# Minibinder mutations against a Nitrospinota peptidylprolyl isomerase

The target was a peptidylprolyl isomerase from a Nitrospinota bacterium, or possibly one domain of it.

Target sequence: MKDLEKEWNPSAKEVKDEYENNKEKYQTTGKVTAAHIMVMSEKEAKDLLGKLDKDDDFAELAKKYSHAPERQSGGSLGEMTKGQHLKTGLPAIIEETAFMLKAGTYSGVIKSQFGWHIVKTSGKSESRRLPFEEVREAIEKPWRESSEPKV

Starting minibinder: GEEYDVPKPSKEFLRALIREGLKYFSKEELKRAIRELREEARERVEEYFEIEGIEDSEEIKKIKRLYRAVVFMYWLERKVARRKAEKLEEAAQ

The predicted pose of the binder on its target:
Amino acid sequence: MKDLEKEWNPSAKEVKDEYENNKEKYQTTGKVTAAHIMVMSEKEAKDLLGKLDKDDDFAELAKKYSHAPERQSGGSLGEMTKGQHLKTGLPAIIEETAFMLKAGTYSGVIKSQFGWHIVKTSGKSESRRLPFEEVREAIEKPWRESSEPKV
Amino acid sequence: GEEYDVPKPSKEFLRALIREGLKYFSKEELKRAIRELREEARERVEEYFEIEGIEDSEEIKKIKRLYRAVVFMYWLERKVARRKAEKLEEAAQ
Repeated sequence: MKDLEKEWNPSAKEVKDEYENNKEKYQTTGKVTAAHIMVMSEKEAKDLLGKLDKDDDFAELAKKYSHAPERQSGGSLGEMTKGQHLKTGLPAIIEETAFMLKAGTYSGVIKSQFGWHIVKTSGKSESRRLPFEEVREAIEKPWRESSEPKV
Repeated sequence: GEEYDVPKPSKEFLRALIREGLKYFSKEELKRAIRELREEARERVEEYFEIEGIEDSEEIKKIKRLYRAVVFMYWLERKVARRKAEKLEEAAQ
């Protein structure tokens, strides 16, 4: 009946469907190195952006003007992975912005529940989708381990 | 928006943050942290307005109170989250 049935039970279609339906499970974890400046009004943030556009140093502006505790380290947030904002207490928009930026660039003005921010990303290692062929054998092992969300 | 359109602090947010903090700090530790962070927030806000050369007025005094409250809550959120992460990491070892 099953000309291509594998010894472990998953069909070739089931293996491919697992990969296609769960692509986020089959990718490397991206990381960013980021910093931010937090001020209490949009005008203050726009003024800082103007200074950055004139090549003022981001870390020095953070030390002088930011209200965040990391100002003492030039606004450094260190290295982050996606979802880490739940462990650091950072507003989610800061982490999201850091992952959207090209390395070596800074954001426009963004708002959080705590005020107004400018985010800078100084380094990235990008998330990479693992090609199906690289993960085929891992998927062909016990099927159940890859099918349930974590809560 | 307005030049001083500062986000308003939420009492409900602060209450939830304190409840969360009590899971990972003793009551005395948390009270001390709150006292210290309120003072640090006050000092930072005063320093900022001195750097900007902004003179006090009744409006500026109200803005400073909002700044202090929000800065304090941001610092407390960061401190509670860091402590939580430390405790969960210790329990996993």

All structures and outcomes here were computed, not measured, so they remain unverified predictions.

1. Y74D, in the binder's third helix, made predicted binding far weaker. The tyrosine had rested against target M38, A68, P69, P91 and F114 and hydrogen-bonded to target H36 and E70. With aspartate, the binder could not be placed reliably. A short, charged side chain probably suited this largely nonpolar pocket badly, and the starting design was kept.

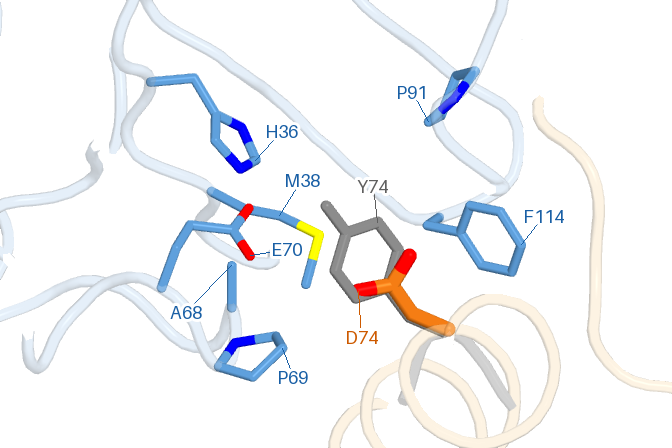
Y74D laid onto the earlier pose, with the old side chain gray, the new one orange, and target residues including M38, P91 and F114 blue. Each close-up shows one of several predicted models, with close polar atoms joined by dashes; the text counts only contacts that most of the models share.

2. F13T, E77N and A81H together left predicted affinity about the same. In the first helix, T13 gave up the phenylalanine's contact with target F114. In the third, N77 stayed against F114 and hydrogen-bonded to the target's G89 backbone, while H81 reached target G89 as well as T88. Gains and losses may have cancelled, or each may have been small. None of the mutations was kept.

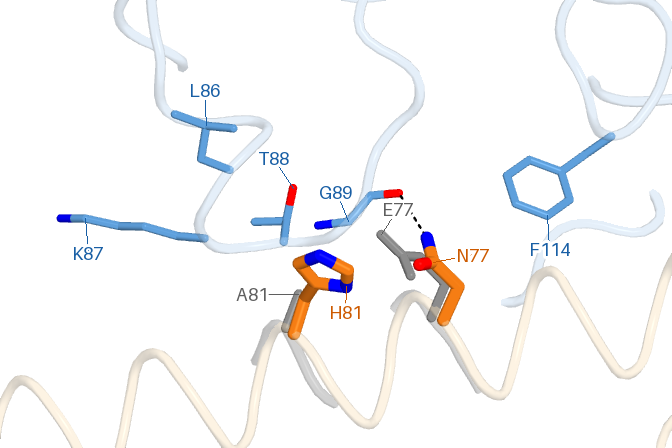
A81H and E77N beside target T88, G89 and F114.

3. With Y67R, computed binding went up. This third-helix tyrosine had lain against target M40 and hydrogen-bonded to target E44. Arginine preserved the M40 contact and formed a salt bridge with E44, so its long stem and positive tip likely matched both neighbours. Although binder Y74 lost its hydrogen bond to target E70, this mutant became the best design so far.

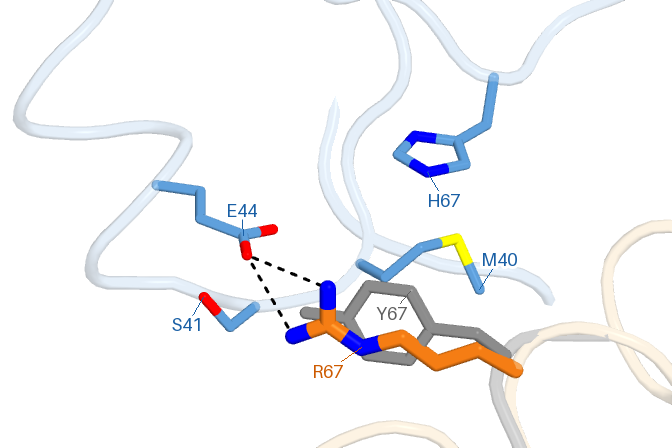
Y67R with target M40, S41, E44 and H67.

4. Y74S, E77Y and R78M, all in the third helix, gave a much poorer predicted binder. Of the pocket that Y74 had filled, serine reached only target F114. M78 lay against target P69 and G89 but lacked the arginine's salt bridge to target E70 and hydrogen bond to the T88 backbone. Y77 kept the glutamate's contacts. Either the emptied pocket or the lost polar bonds could have been responsible, and the mutant was discarded.

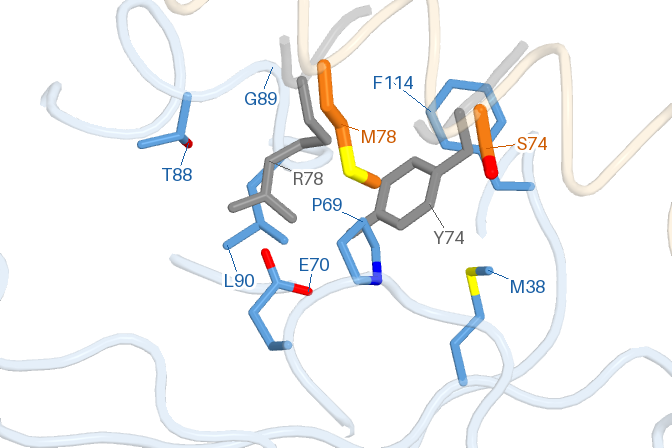
Y74S and R78M among target M38, P69, E70, T88 and F114.

5. When E43R and E52L were made in the second helix, predicted affinity increased. Binder position 43 had no lasting contact with the target before or after, and position 52 only grazed target Y65 as either residue. The contacts did not explain the gain. Both mutations joined Y67R in the best design so far.

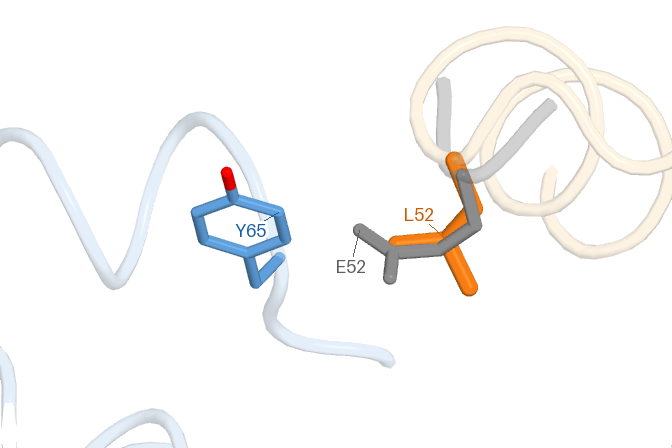
E52L near target Y65.

6. W75V weakened predicted binding. Valine at this third-helix site still touched target P69, but it could not replace the hydrogen bond from the tryptophan ring to the target's H67 backbone. Binder R44 also lost its bonds to the backbone of target K64 and S66. New contacts elsewhere, including one between binder Y74 and target H36, apparently did not compensate, so W75 stayed.

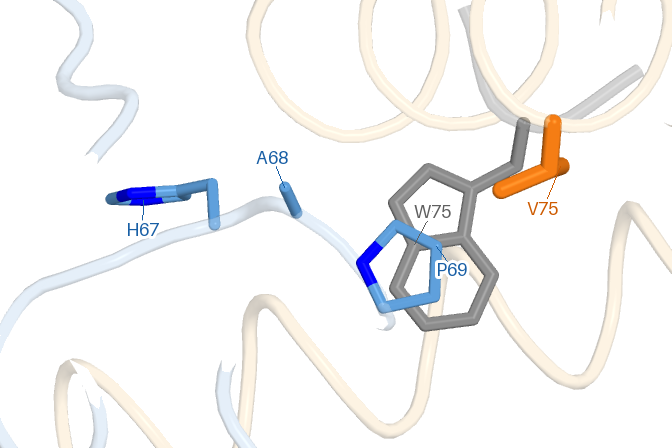
W75V beside target H67, A68 and P69.

7. I51P with E77N sent computed binding down. I51, in the second helix, had leaned on target K64 and Y65, whereas proline held neither and may also have strained the helix. N77 traded contact with target F114 for a hydrogen bond to the G89 backbone. Since E77N had been tolerated in mutant 2, proline was the likelier cause, though it was not tested alone. Neither was retained.

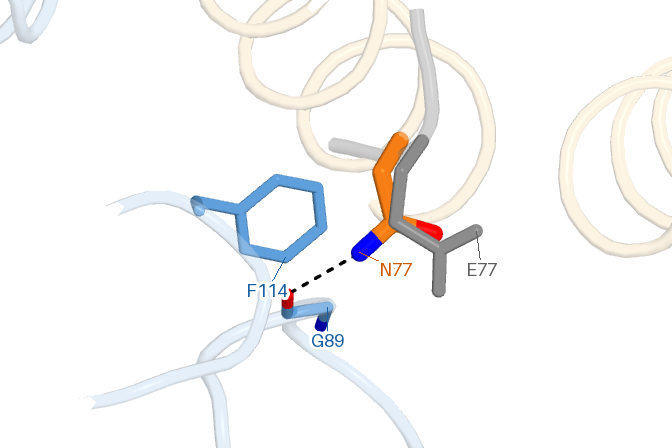
E77N with target G89 and F114.

8. R44A decreased predicted affinity. From the second helix, the arginine had hydrogen-bonded to the backbone of target K64, Y65 and S66 and lain against target H67 and R71. Alanine merely brushed R71. Those interactions seemed to be worth more than relief from the like charge of R71, and the arginine was kept.

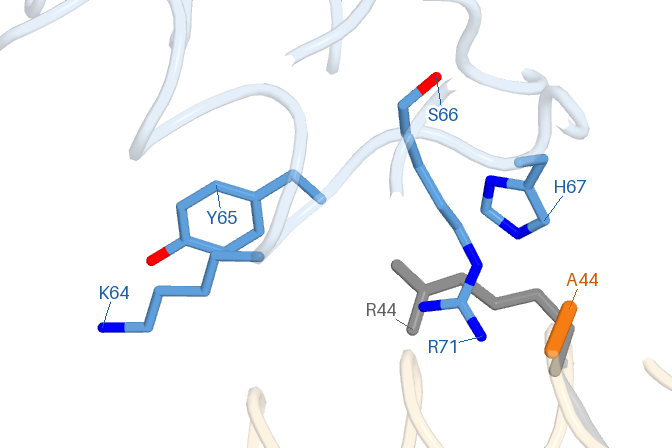
R44A facing target K64, Y65, S66, H67 and R71.

9. The R44S mutant was a poorer predicted binder than the best design so far. Serine made a hydrogen bond to target H67, but none to the backbone stretch that arginine had held. It was probably too short to do the same job, and it was not adopted.

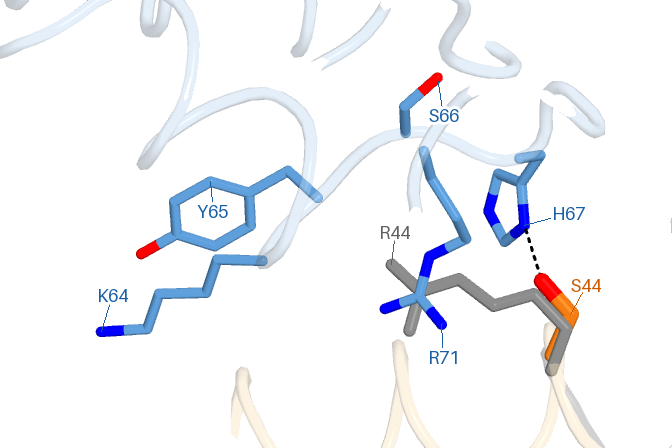
R44S with target K64 through H67 and R71.

10. With D5P and R44E, predicted binding was far weaker. The binder's new glutamate formed a salt bridge with target R71 and a hydrogen bond to target H67, but the bonds to the target backbone vanished. As with alanine and serine, the likely problem was the absence of a long donor that could reach backbone carbonyls. In the binder's N-terminal loop, D5 had skimmed target M40 and W116, while P5 sat against S41. The proline may have added to the loss, and both mutations were dropped.

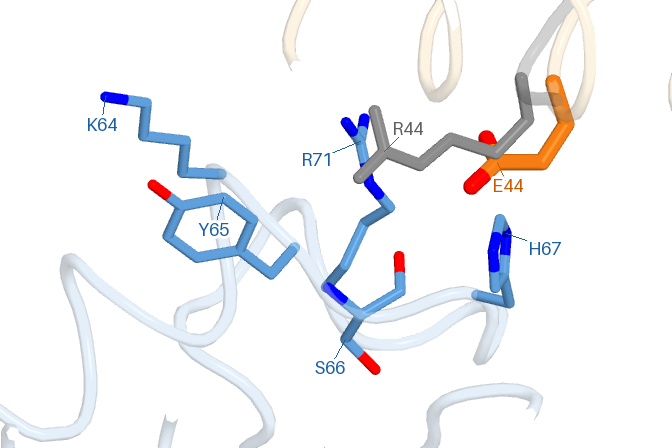
R44E beside target K64, Y65, S66, H67 and R71.

11. Y48E and E77P decreased predicted affinity sharply, leaving no dependable model of the complex. Y48, in the second helix, had nestled against target E44, Y65 and H67 and hydrogen-bonded to E44. Glutamate there would remove the ring and bring two acids together. Proline, replacing a residue that touched target F114, could have distorted the third helix. Their effects could not be separated, and neither was kept.

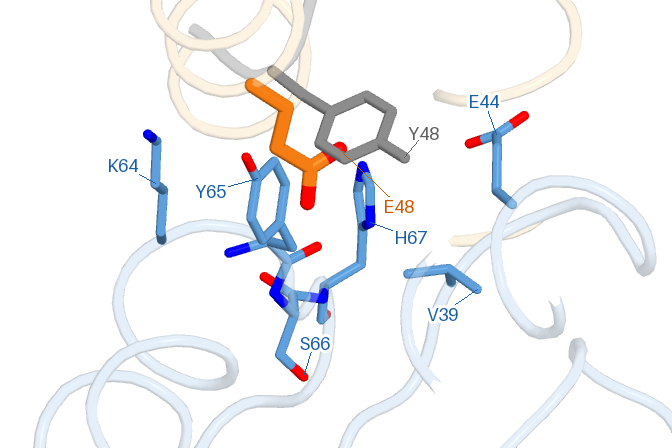
Y48E laid onto the earlier pose, near target E44, Y65 and H67.

12. E3Y, M73L and E77Q produced a better predicted binder. In the N-terminal loop, E3 had only grazed target K43, whereas Y3 rested on target E44. Nearby, binder E2 gained a backbone hydrogen bond to target S41, and binder D5 paired backbone to backbone with target M40. In the third helix, Q77 kept its contact with target F114 and added a hydrogen bond to the G89 backbone, while position 73 still scarcely reached F114. A better seated loop or the new amide bond may have helped. All three mutations entered the best design so far.

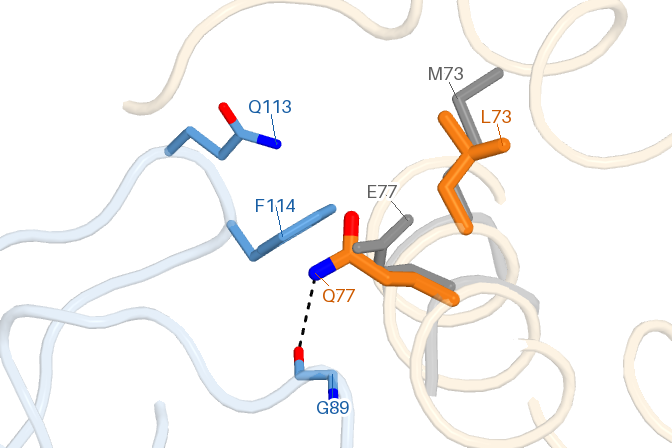
E77Q and M73L near target G89, Q113 and F114.

13. After F13E, V45I and L73M, computed binding went down. E13 lost the ring's contact with target F114, and binder Y3 slipped off target E44. Positions 45 and 73 remained at the fringe of target H67 and F114, respectively. Mutant 2 had lost the same F13 contact at no net cost, so the added charge or the accompanying mutations may have mattered here. The set was rejected.

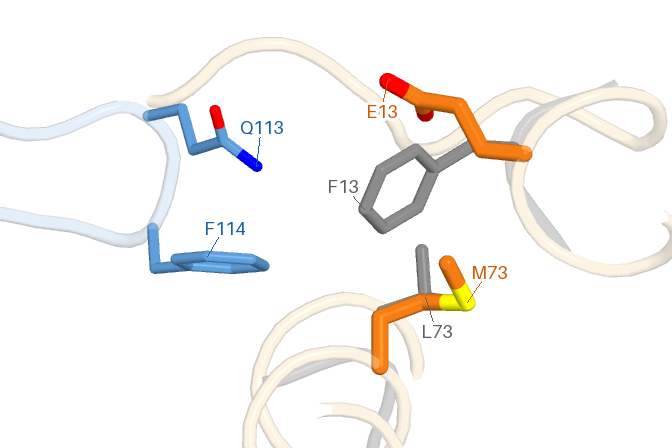
F13E and L73M beside target Q113 and F114.

14. Y74V made predicted binding much weaker, and no reliable bound arrangement emerged. The tyrosine had spanned target M38, A68, P69, P91 and F114. Valine is nonpolar but far smaller. Together with the aspartate and serine mutants, this suggested that the pocket needed a large ring to fill it. Y74 stayed.

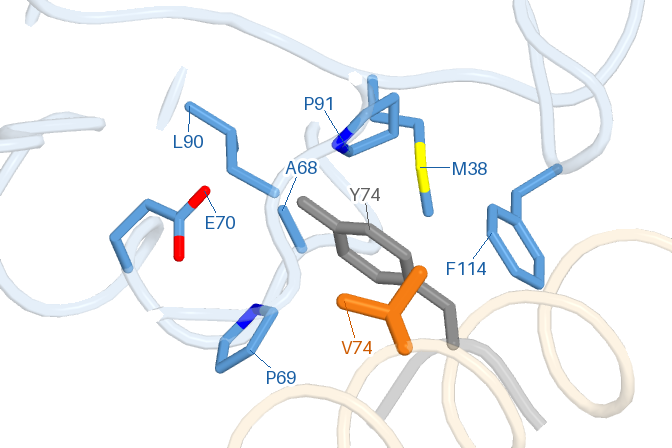
Y74V laid onto the earlier pose, among target M38, A68, P69, P91 and F114.

15. R67Y, W75R and Q77K together brought computed binding down steeply. They replaced the third-helix residues that had formed the salt bridge to target E44 and hydrogen bonds to the backbone of target H67 and G89. The mutant could not be positioned with confidence, so its new contacts were unknown. Disturbing several anchors at once was a plausible cause, and the best design so far was unchanged.

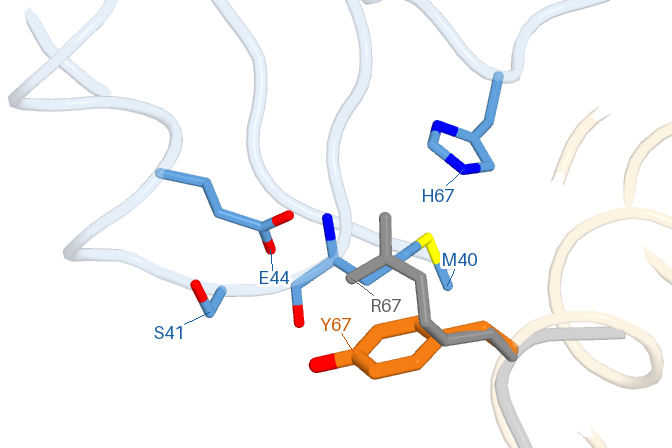
R67Y laid onto the earlier pose, with target M40, S41, E44 and H67.

16. Pairing R67Y with W75Y decreased predicted affinity. Y75 reproduced the tryptophan's contact with target P69 and its bond to the H67 backbone. Y67 still touched target M40 but offered target E44 a hydrogen bond in place of a salt bridge, and the binder's loop lost its backbone bonds to target M40 and S41. Mutant 3 pointed to position 67 as a likely cause, though a cost from W75Y could not be excluded. Neither was carried forward.

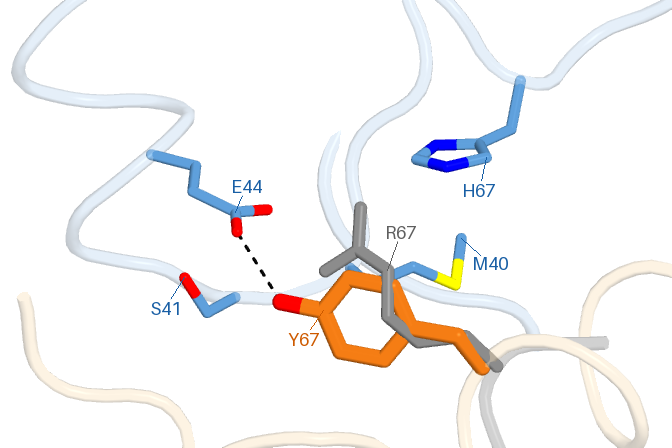
R67Y next to target M40, S41, E44 and H67.

17. P7F gave a poorer predicted binder and was not kept. Proline had touched target Q113, and phenylalanine reached both Q113 and F114, but binder Y3 lost its contact with target E44. The rigid proline may have held the N-terminal loop in a shape that mattered more than the extra aromatic contact.

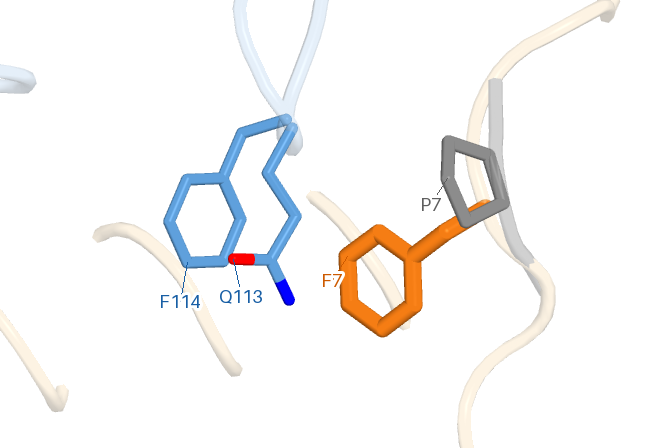
P7F beside target Q113 and F114.

The best design overall was mutant 12, which carried E3Y, E43R, E52L, Y67R, M73L and E77Q. Its predicted binding was far stronger than that of the starting design, and its interface was modelled with confidence.

Final sequence: GEYYDVPKPSKEFLRALIREGLKYFSKEELKRAIRELREEARRRVEEYFEILGIEDSEEIKKIKRLRRAVVFLYWLQRKVARRKAEKLEEAAQ

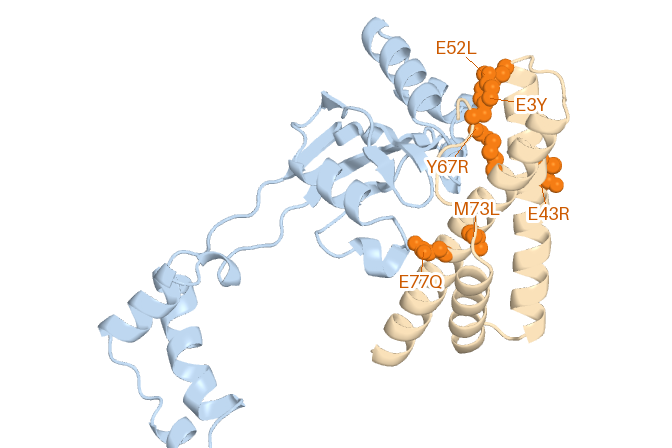
The final complex, with the target pale blue, the binder pale orange and the side chains that differ from the start as orange spheres.

Against this target, the predictions favored above all a large aromatic residue at binder position 74, where tyrosine filled the pocket lined by target M38, A68, P69, P91 and F114. They also favored arginine at 44 to reach the target backbone around K64 to S66, arginine at 67 to pair with target E44, and a hydrogen-bonding ring at 75 for the target's H67 backbone and P69. Proline was preferred to phenylalanine at loop position 7.

Support for binder Y48 against target E44 and Y65, I51 against target K64, R78 against target E70, Q77 against target G89 and Y3 against target E44 came only from combined mutations, so it was less certain. The predictions argued against small or acidic residues at binder positions 44 and 74 and, more tentatively, against an acid at 48 or proline within the contacting helices.